The target is an O-methyltransferase from Acetobacter.

Target sequence: MAENYVYSNDWFVSNEPVWNQIITNLKPEKILEIGSYEGRSTCFAIDCASQHKDIEVYCVDTWEGGVEHKNQNINMTSVEERFDSNVNISIKKSKNKVSMHKSKGTSDFLLAHLITSVGKNYFDMIYVDGSHQAHDVLMDAVMSFKLLKPGGVLIFDDYLWRESVNEEANPLKTPKIAIDAFLNIFSQKMHILQAPLAQIYTVKISD

Starting minibinder sequence: MTVRETRKKLMDIFEGALYAIRAPEQAEDLLDGFAREALRQGVSPQDIEDFIKIQRPYLKREGAKRAAQ

In silico complex, binder last:
């Protein structure tokens, strides 16, 4: 029986075992999510992490949709309403205190604001699931690295995502080229965990 | 070959198998092709085996999703 959560898909569900293992080991207090959609990963993170201690959760999303959502005529007002409702369910049932910080806008402005307001090395766990455009993913990656504590976990979604299955993918419209570039450049500062796709899981070693 | 170079090669080759699978029973044939190409590109047998162990369940799940559609 559903617990009043309303989700339009189950794409995240296969990631739950890895997320549960990471959260149980890390016990993150400060969590940032870039790209929240209707809150399935948000609620999973809240439900797992708030069992251990009080947490702060920051969610950054336009709730205006990316190219793929607009091509499918998805009603983004409904998506944001489901996010709000779903997150409220998780907060209400939480054993410990959950401080939710929802910011509506593009990640370039919101991450810049965040680094000036909370500072570097603030978050224990960051999930990057925003735009699939390579230049946006690269900026999200670099800004997330600055915001993440050494020992913290940085997760990238959609590593092998493509917009169209019937045409050769434009690498500049995919996350892979950006994630590869980031991890190659930061290779002495990040460790890549061995885990199933489609997400890439990393640990920050040092500044 | 560095660890990073090995990972990139394995991920690039695996992308082909991921986009090709249409049913879970195709997974072993696709992984055989993956392994052969990874060997041709100079990836060690141990690294290939380790990668396959981790990614086999994911590839089968993707195949099952597509078979159900």
């Amino acid at each position: 029986m559903a617990e009043n959560y309303v989700y339009s898909n189950d794409w995240f569900v296969s990631n739950e075992p890895v997320w549960n293992q990471i959260i149980t080991n890390l016990k993150p207090e400060k969590i940032l999510e870039i790209g929240s959609y209707e809150g399935r990963s948000t609620c999973f993170a809240i439900d797992c992490a708030s069992q251990h201690k009080d947490i702060e959760v920051y969610c950054v999303d336009t709730w205006e949709g990316g190219v793929e959502h607009k091509n499918q005529n998805i009603n983004m007002t409904s998506v944001e309403e489901r996010f709000d409702s779903n997150v409220n369910i998780s907060i209400k049932k939480s054993k410990n205190k959950v401080s939710m910080h929802k910011s509506k806008g593009t990640s370039d402005f919101l991450l810049a604001h965040l680094i000036t307001s909370v500072g570097k090395n603030y978050f224990d766990m960051i999930y990057v699931d925003g735009s699939h455009q390579a230049h946006d993913v690269l900026m999200d990656a670099v800004m997330s690295f600055k915001l993440l504590k050494p020992g913290g976990v940085l997760i990238f979604d959609d590593y092998l995502w493509r917009e169209s299955v019937n045409e050769e993918a434009n690498p500049l419209k995919t996350p892979k080229i950006a994630i590869d570039a980031f991890l190659n450049i930061f290779s002495q500062k990040m460790h890549i965990l061995q885990a199933p796709l489609a997400q890439i899981y990393t640990v920050k070693i040092s500044d | 070959m560095t660890v990073r170079e090995t990972r990139k090669k394995l991920m690039d080759i695996f992308e082909g198998a991921l986009y090709a699978i249409r049913a879970p029973e195709q997974a072993e044939d696709l992984l055989d092709g993956f392994a052969r190409e990874a060997l041709r590109q100079g990836v060690s047998p141990q690294d290939i085996e380790d990668f396959i162990k981790i990614q086999r369940p994911y590839l089968k799940r993707e195949g099952a999703k597509r078979a159900a559609q």

All structures here are computed, and every statement about binding rests on a prediction rather than a measurement.

## Variant 1: L18R and Y19L

Swapping in L18R and Y19L on the binder's first helix gives a predicted loss. In the parent, here the starting design, L18 rests against target L160, while Y19 hydrogen-bonds to the L160 backbone and touches target R162. The variant cannot be placed reliably. A positive charge may suit this leucine and arginine patch poorly, but the swaps are not tested separately. Neither is kept.

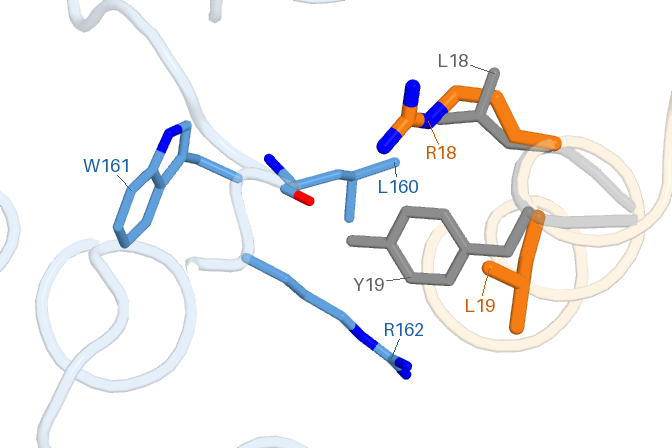
L18R and Y19L laid onto the parent's pose near target L160, W161 and R162, with old side chains gray, new ones orange and target residues blue. In every panel, a dashed line is a polar contact in that particular model; the description keeps to bonds found in a majority of the models.

## Variant 2: R4E and I54Y

With R4E and I54Y, the modelled interaction gets weaker. Binder R4, in helix 1, hydrogen-bonds to the backbone of target L183, S187 and M190; I54, in helix 3, lies along target loop residues Q194 to P196. No dependable pose emerges. Glutamate cannot donate hydrogen bonds as arginine does, and tyrosine may crowd the loop, so either could contribute. The parent stays.

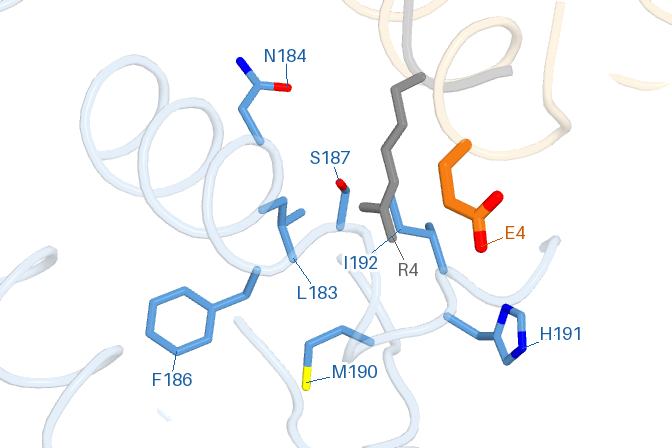
R4E beside target L183, S187, M190 and I192.

## Variant 3: M11I and Q55Y

The pair M11I and Q55Y brings a predicted loss. Binder M11 sits against target Y159 and L197, and Q55 hydrogen-bonds to the backbone of target A195 and L197. The variant's placement is uncertain. Branched isoleucine may lack methionine's reach, or tyrosine may not fit where the amide does. Both swaps are dropped.

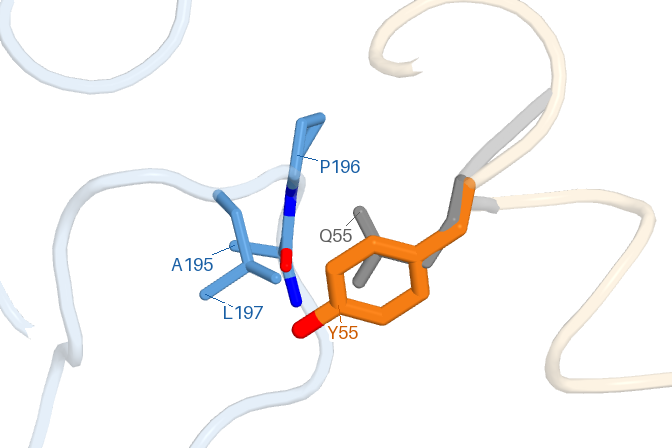
Q55Y laid onto the parent's pose, with target A195, P196 and L197.

## Variant 4: R4N

R4N produces a large predicted gain. Asparagine keeps the hydrogen bonds to the backbone of target S187 and M190, and trades the one to L183 for one to I192. Binder R7 also gains a bond to the I192 backbone. The short amide probably lets helix 1 settle more snugly against this target strand. This variant becomes the parent.

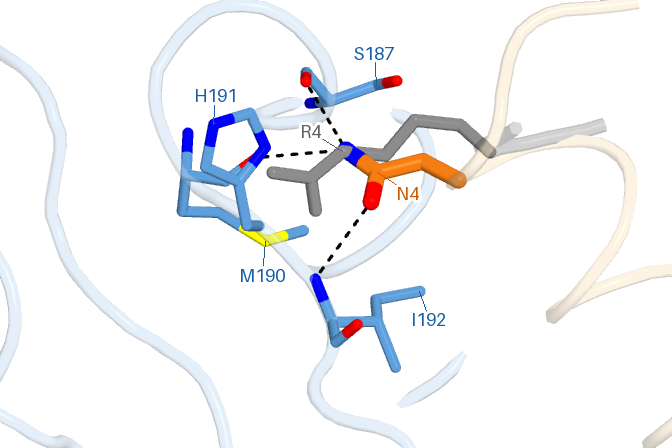
R4N with target S187, M190, H191 and I192, the old binder laid onto the new pose.

## Variant 5: Y58F

Y58F leaves the modelled interaction about the same. Either ring in helix 3 contacts target L197 and A198. Phenylalanine also reaches target L160, while binder Y19 loses its hold on that residue. The hydroxyl appears dispensable, but the parent keeps Y58.

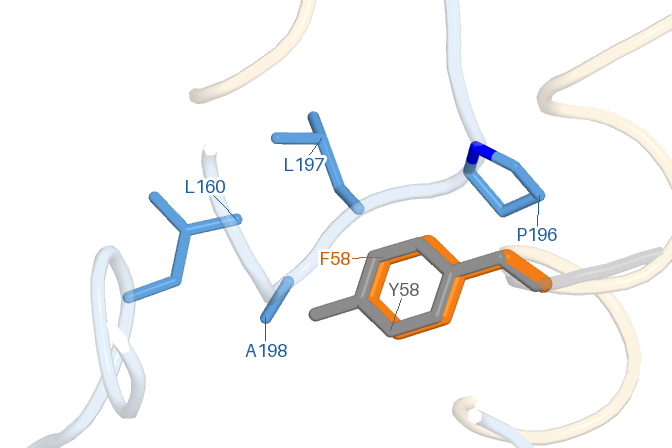
Y58F among target L160, P196, L197 and A198.

## Variant 6: E15R

The charge reversal E15R makes no appreciable predicted difference. In helix 1, E15 forms a salt bridge with target K176; arginine puts a like charge there instead, yet still lies against target L160 and K176. Packing may matter more than charge at this position. E15 is retained.

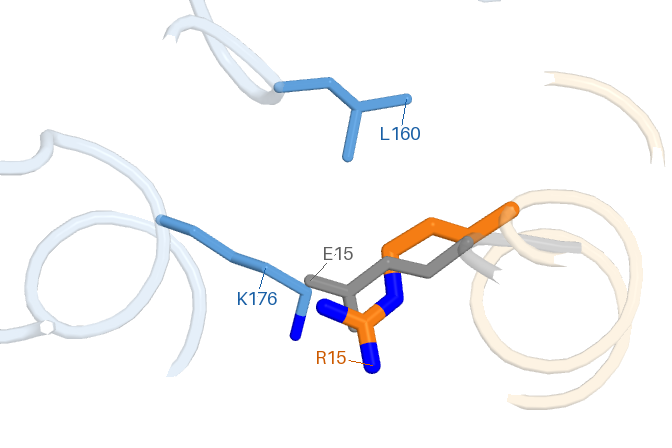
E15R next to target L160 and K176.

## Variant 7: R7N and Q55A

Together, R7N and Q55A cause a large predicted loss. In the parent, R7 bonds to the backbone of target I192, and Q55 to that of A195 and L197. The variant has no trustworthy pose. Shortening both side chains plausibly removes an anchor from each contacting helix, though their shares are unknown. Neither swap is carried forward.

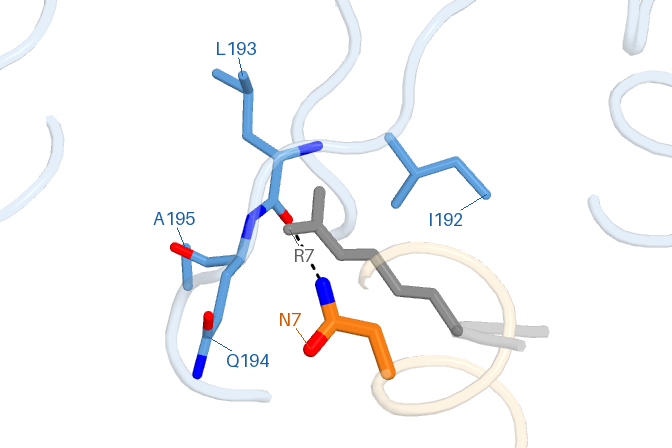
R7N alongside target I192, L193, Q194 and A195.

## Variant 8: D50H and Q55S

After D50H and Q55S in helix 3, the modelled interaction is much weaker. Binder D50 only grazes target Q194, whereas Q55 grips the adjoining loop backbone. The new contacts cannot be assigned with confidence. Serine may be too short to replace glutamine, although an effect of histidine cannot be excluded. The parent is unchanged.

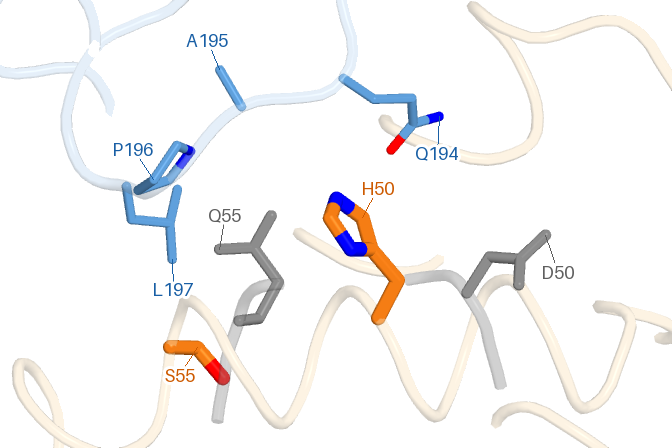
D50H and Q55S by target Q194 to L197.

## Variant 9: F51Q

F51Q is roughly neutral in the prediction. Binder F51 brushes target Q194 and L197, and glutamine keeps only the light touch on Q194. Other contacts shift in both directions, and the position seems peripheral enough to accept a polar residue. F51 remains.

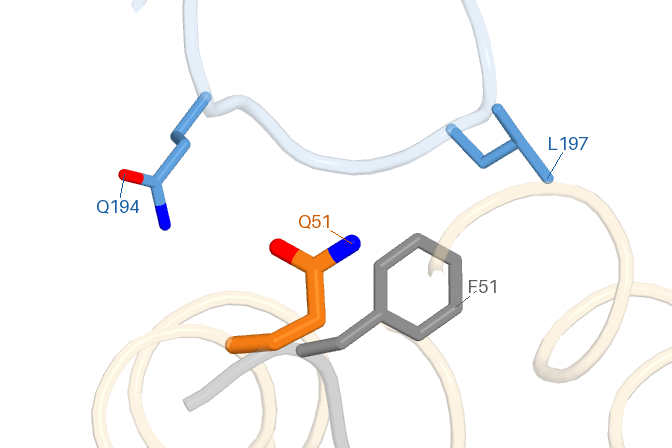
F51Q near target Q194 and L197.

## Variant 10: D12Y and Y58A

Combining D12Y with Y58A leads to a large predicted loss. Binder D12 pairs with target K176, whereas tyrosine finds no stable partner. Alanine at 58 gives up most of the ring's contact with target L197 and A198. Binder K8 also loses its salt bridge to target D180. Lost charge pairing, lost packing or both could be responsible, and the swaps are discarded.

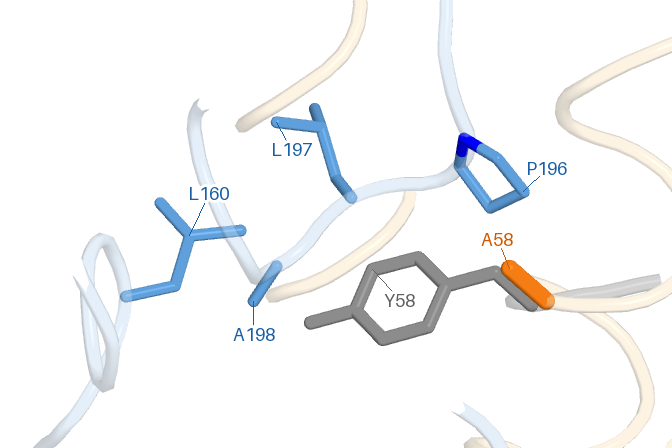
Y58A facing target L160, P196, L197 and A198.

## Variant 11: K8L and Y19A

With K8L and Y19A in helix 1, the modelled interaction gets stronger. Binder K8 pairs with target D180 but sits near the like charge of K176; leucine instead nestles against target L183, N184 and I192. Alanine at 19 gives up the bond to the target L160 backbone, while binder F14 gains contact with L160. Nonpolar packing at position 8 is a plausible cause, though neither swap is isolated. Both enter the parent.

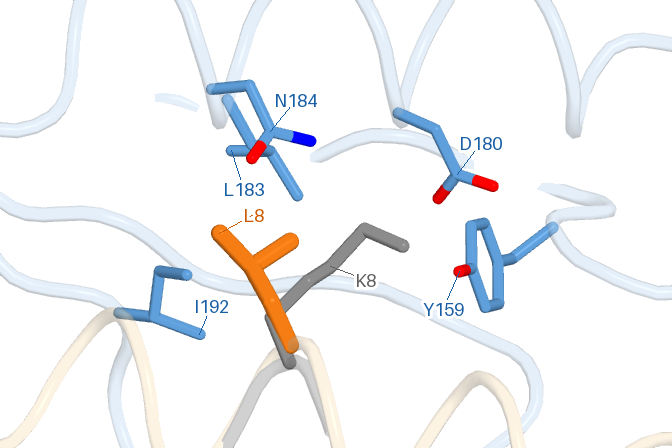
K8L among target Y159, D180, L183, N184 and I192.

## Variant 12: R7I and Q55M

R7I with Q55M results in a predicted loss. Isoleucine still touches target I192, and methionine lies against P196 and L197, but the hydrogen bonds from both positions to the target backbone disappear. Binder N4 also loses its bond to target S187. Nonpolar contact apparently cannot replace this set of polar anchors, and the parent stands.

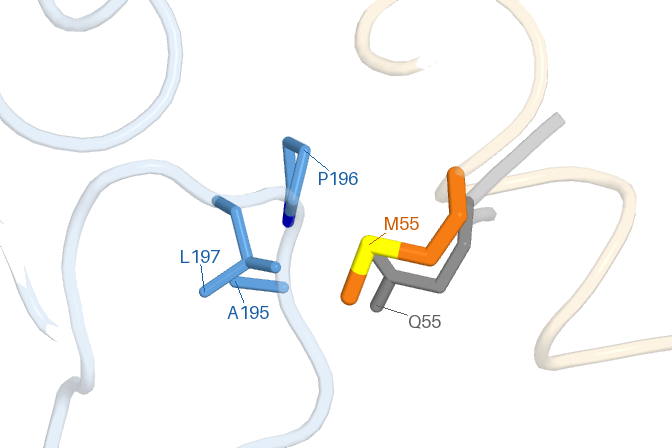
Q55M against target A195, P196 and L197.

## Variant 13: L18F

The single swap L18F yields a predicted gain. Both side chains rest on target L160, so the contacts alone do not explain the difference. The broader aromatic ring may cover that leucine more fully. F18 is carried into the new parent.

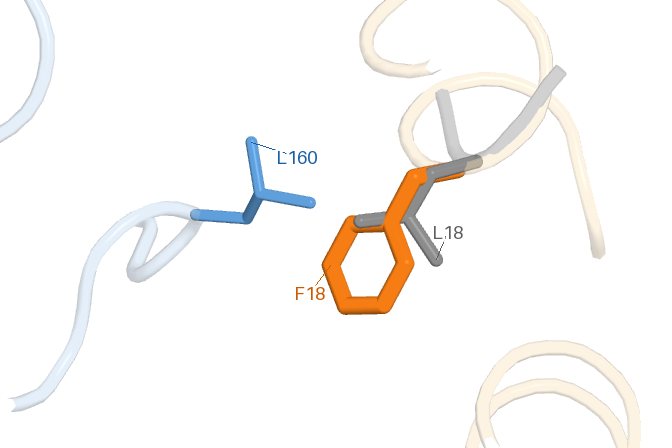
L18F beside target L160.

## Variant 14: A19I and K53R

Predicted binding holds level with A19I and K53R. Isoleucine makes fuller contact with target R162 than alanine does, to no evident benefit, and neither lysine nor arginine at binder position 53 engages the target steadily. The swaps are not adopted.

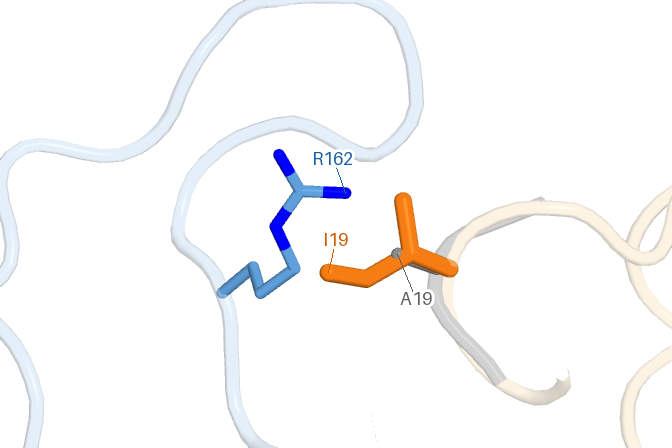
A19I next to target R162.

## Variant 15: E15Y and F18L

E15Y and F18L make the modelled interaction much weaker. Both positions still touch target L160, but the salt bridge to K176 goes, and binder F14, F51 and Q55 lose some packing. F18L undoes an earlier gain and probably contributes. Since E15R was tolerated, any added cost of tyrosine more likely reflects its rigid bulk than the missing charge. The parent keeps E15 and F18.

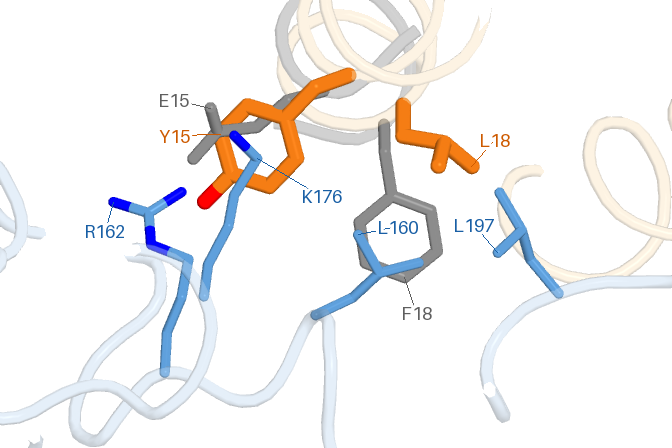
E15Y and F18L with target L160, R162, K176 and L197.

## Variant 16: R66M

R66M, near the end of helix 3, gives neither a predicted gain nor a loss. Both side chains lean on target V165, suggesting that arginine's aliphatic stem is the useful part. Binder R22 loses its bond to the V165 backbone without apparent cost. R66 stays.

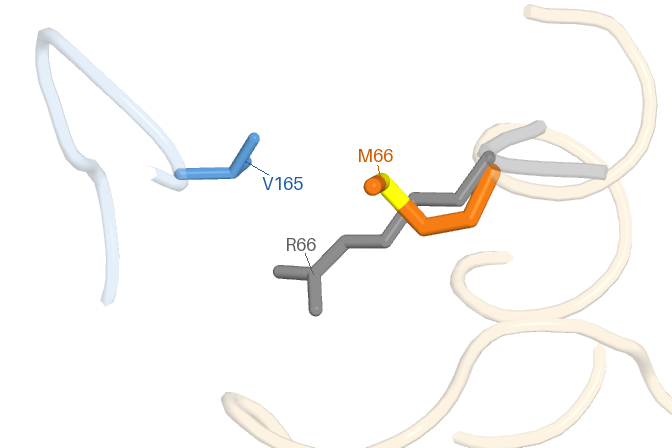
R66M beside target V165.

## Variant 17: E15D

The modelled interaction is essentially unchanged by E15D. The shorter acid still contacts target L160 and K176, but its salt bridge moves from K176 to R162. This again suggests that no particular charge pair is required here. The parent is retained.

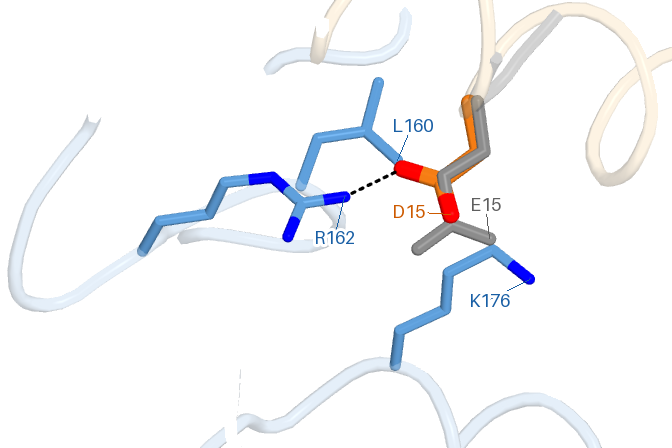
E15D near target L160, R162 and K176.

## Variant 18: D50P and I54A

D50P and I54A leave predicted binding about where it was. Binder position 50 skims target Q194 either way, and alanine loosens the contact I54 makes with target Q194 to P196. That packing seems to add little, although binder R7 gains contact with Q194 and may compensate. Neither swap is kept.

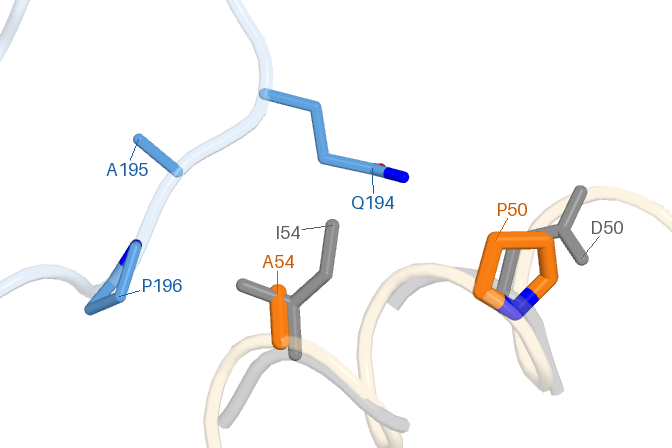
D50P and I54A along target Q194, A195 and P196.

## What the target wants

The best design is variant 13, which carries R4N, K8L, L18F and Y19A and shows a large predicted gain over the start, with a confidently modelled interface.

Final sequence: MTVNETRLKLMDIFEGAFAAIRAPEQAEDLLDGFAREALRQGVSPQDIEDFIKIQRPYLKREGAKRAAQ

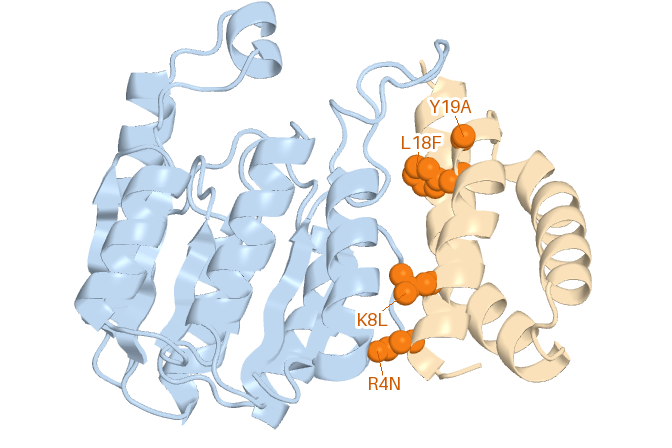
The final complex, with the target pale blue, the binder pale orange and side chains that differ from the start as orange spheres.

The predictions favor polar side chains that hydrogen-bond to exposed target backbone. A short amide at binder position 4 engages target S187, M190 and I192, supported by binder R7, while binder Q55 holds the target loop at A195 and L197. Every variant replacing R7 or Q55 is predicted to bind more weakly, though each contains two swaps.

Around these anchors, the models favor nonpolar packing: binder L8 against target L183 and I192, binder M11 against target Y159 and L197, and binder rings F14, F18 and Y58 over target L160 and L197. Phenylalanine serves about as well at 58. Binder D12 pairs with target K176, and position 15 accepts glutamate, aspartate or arginine. Positions 19, 50, 51, 53, 54 and 66 each tolerate at least one replacement.

The predictions argue against stripping out the backbone hydrogen bonds or shrinking the ring at 18. On the less direct evidence of paired swaps, they also discourage an acid at 4, arginine at 18, tyrosine at 12 or 15, and alanine at 58.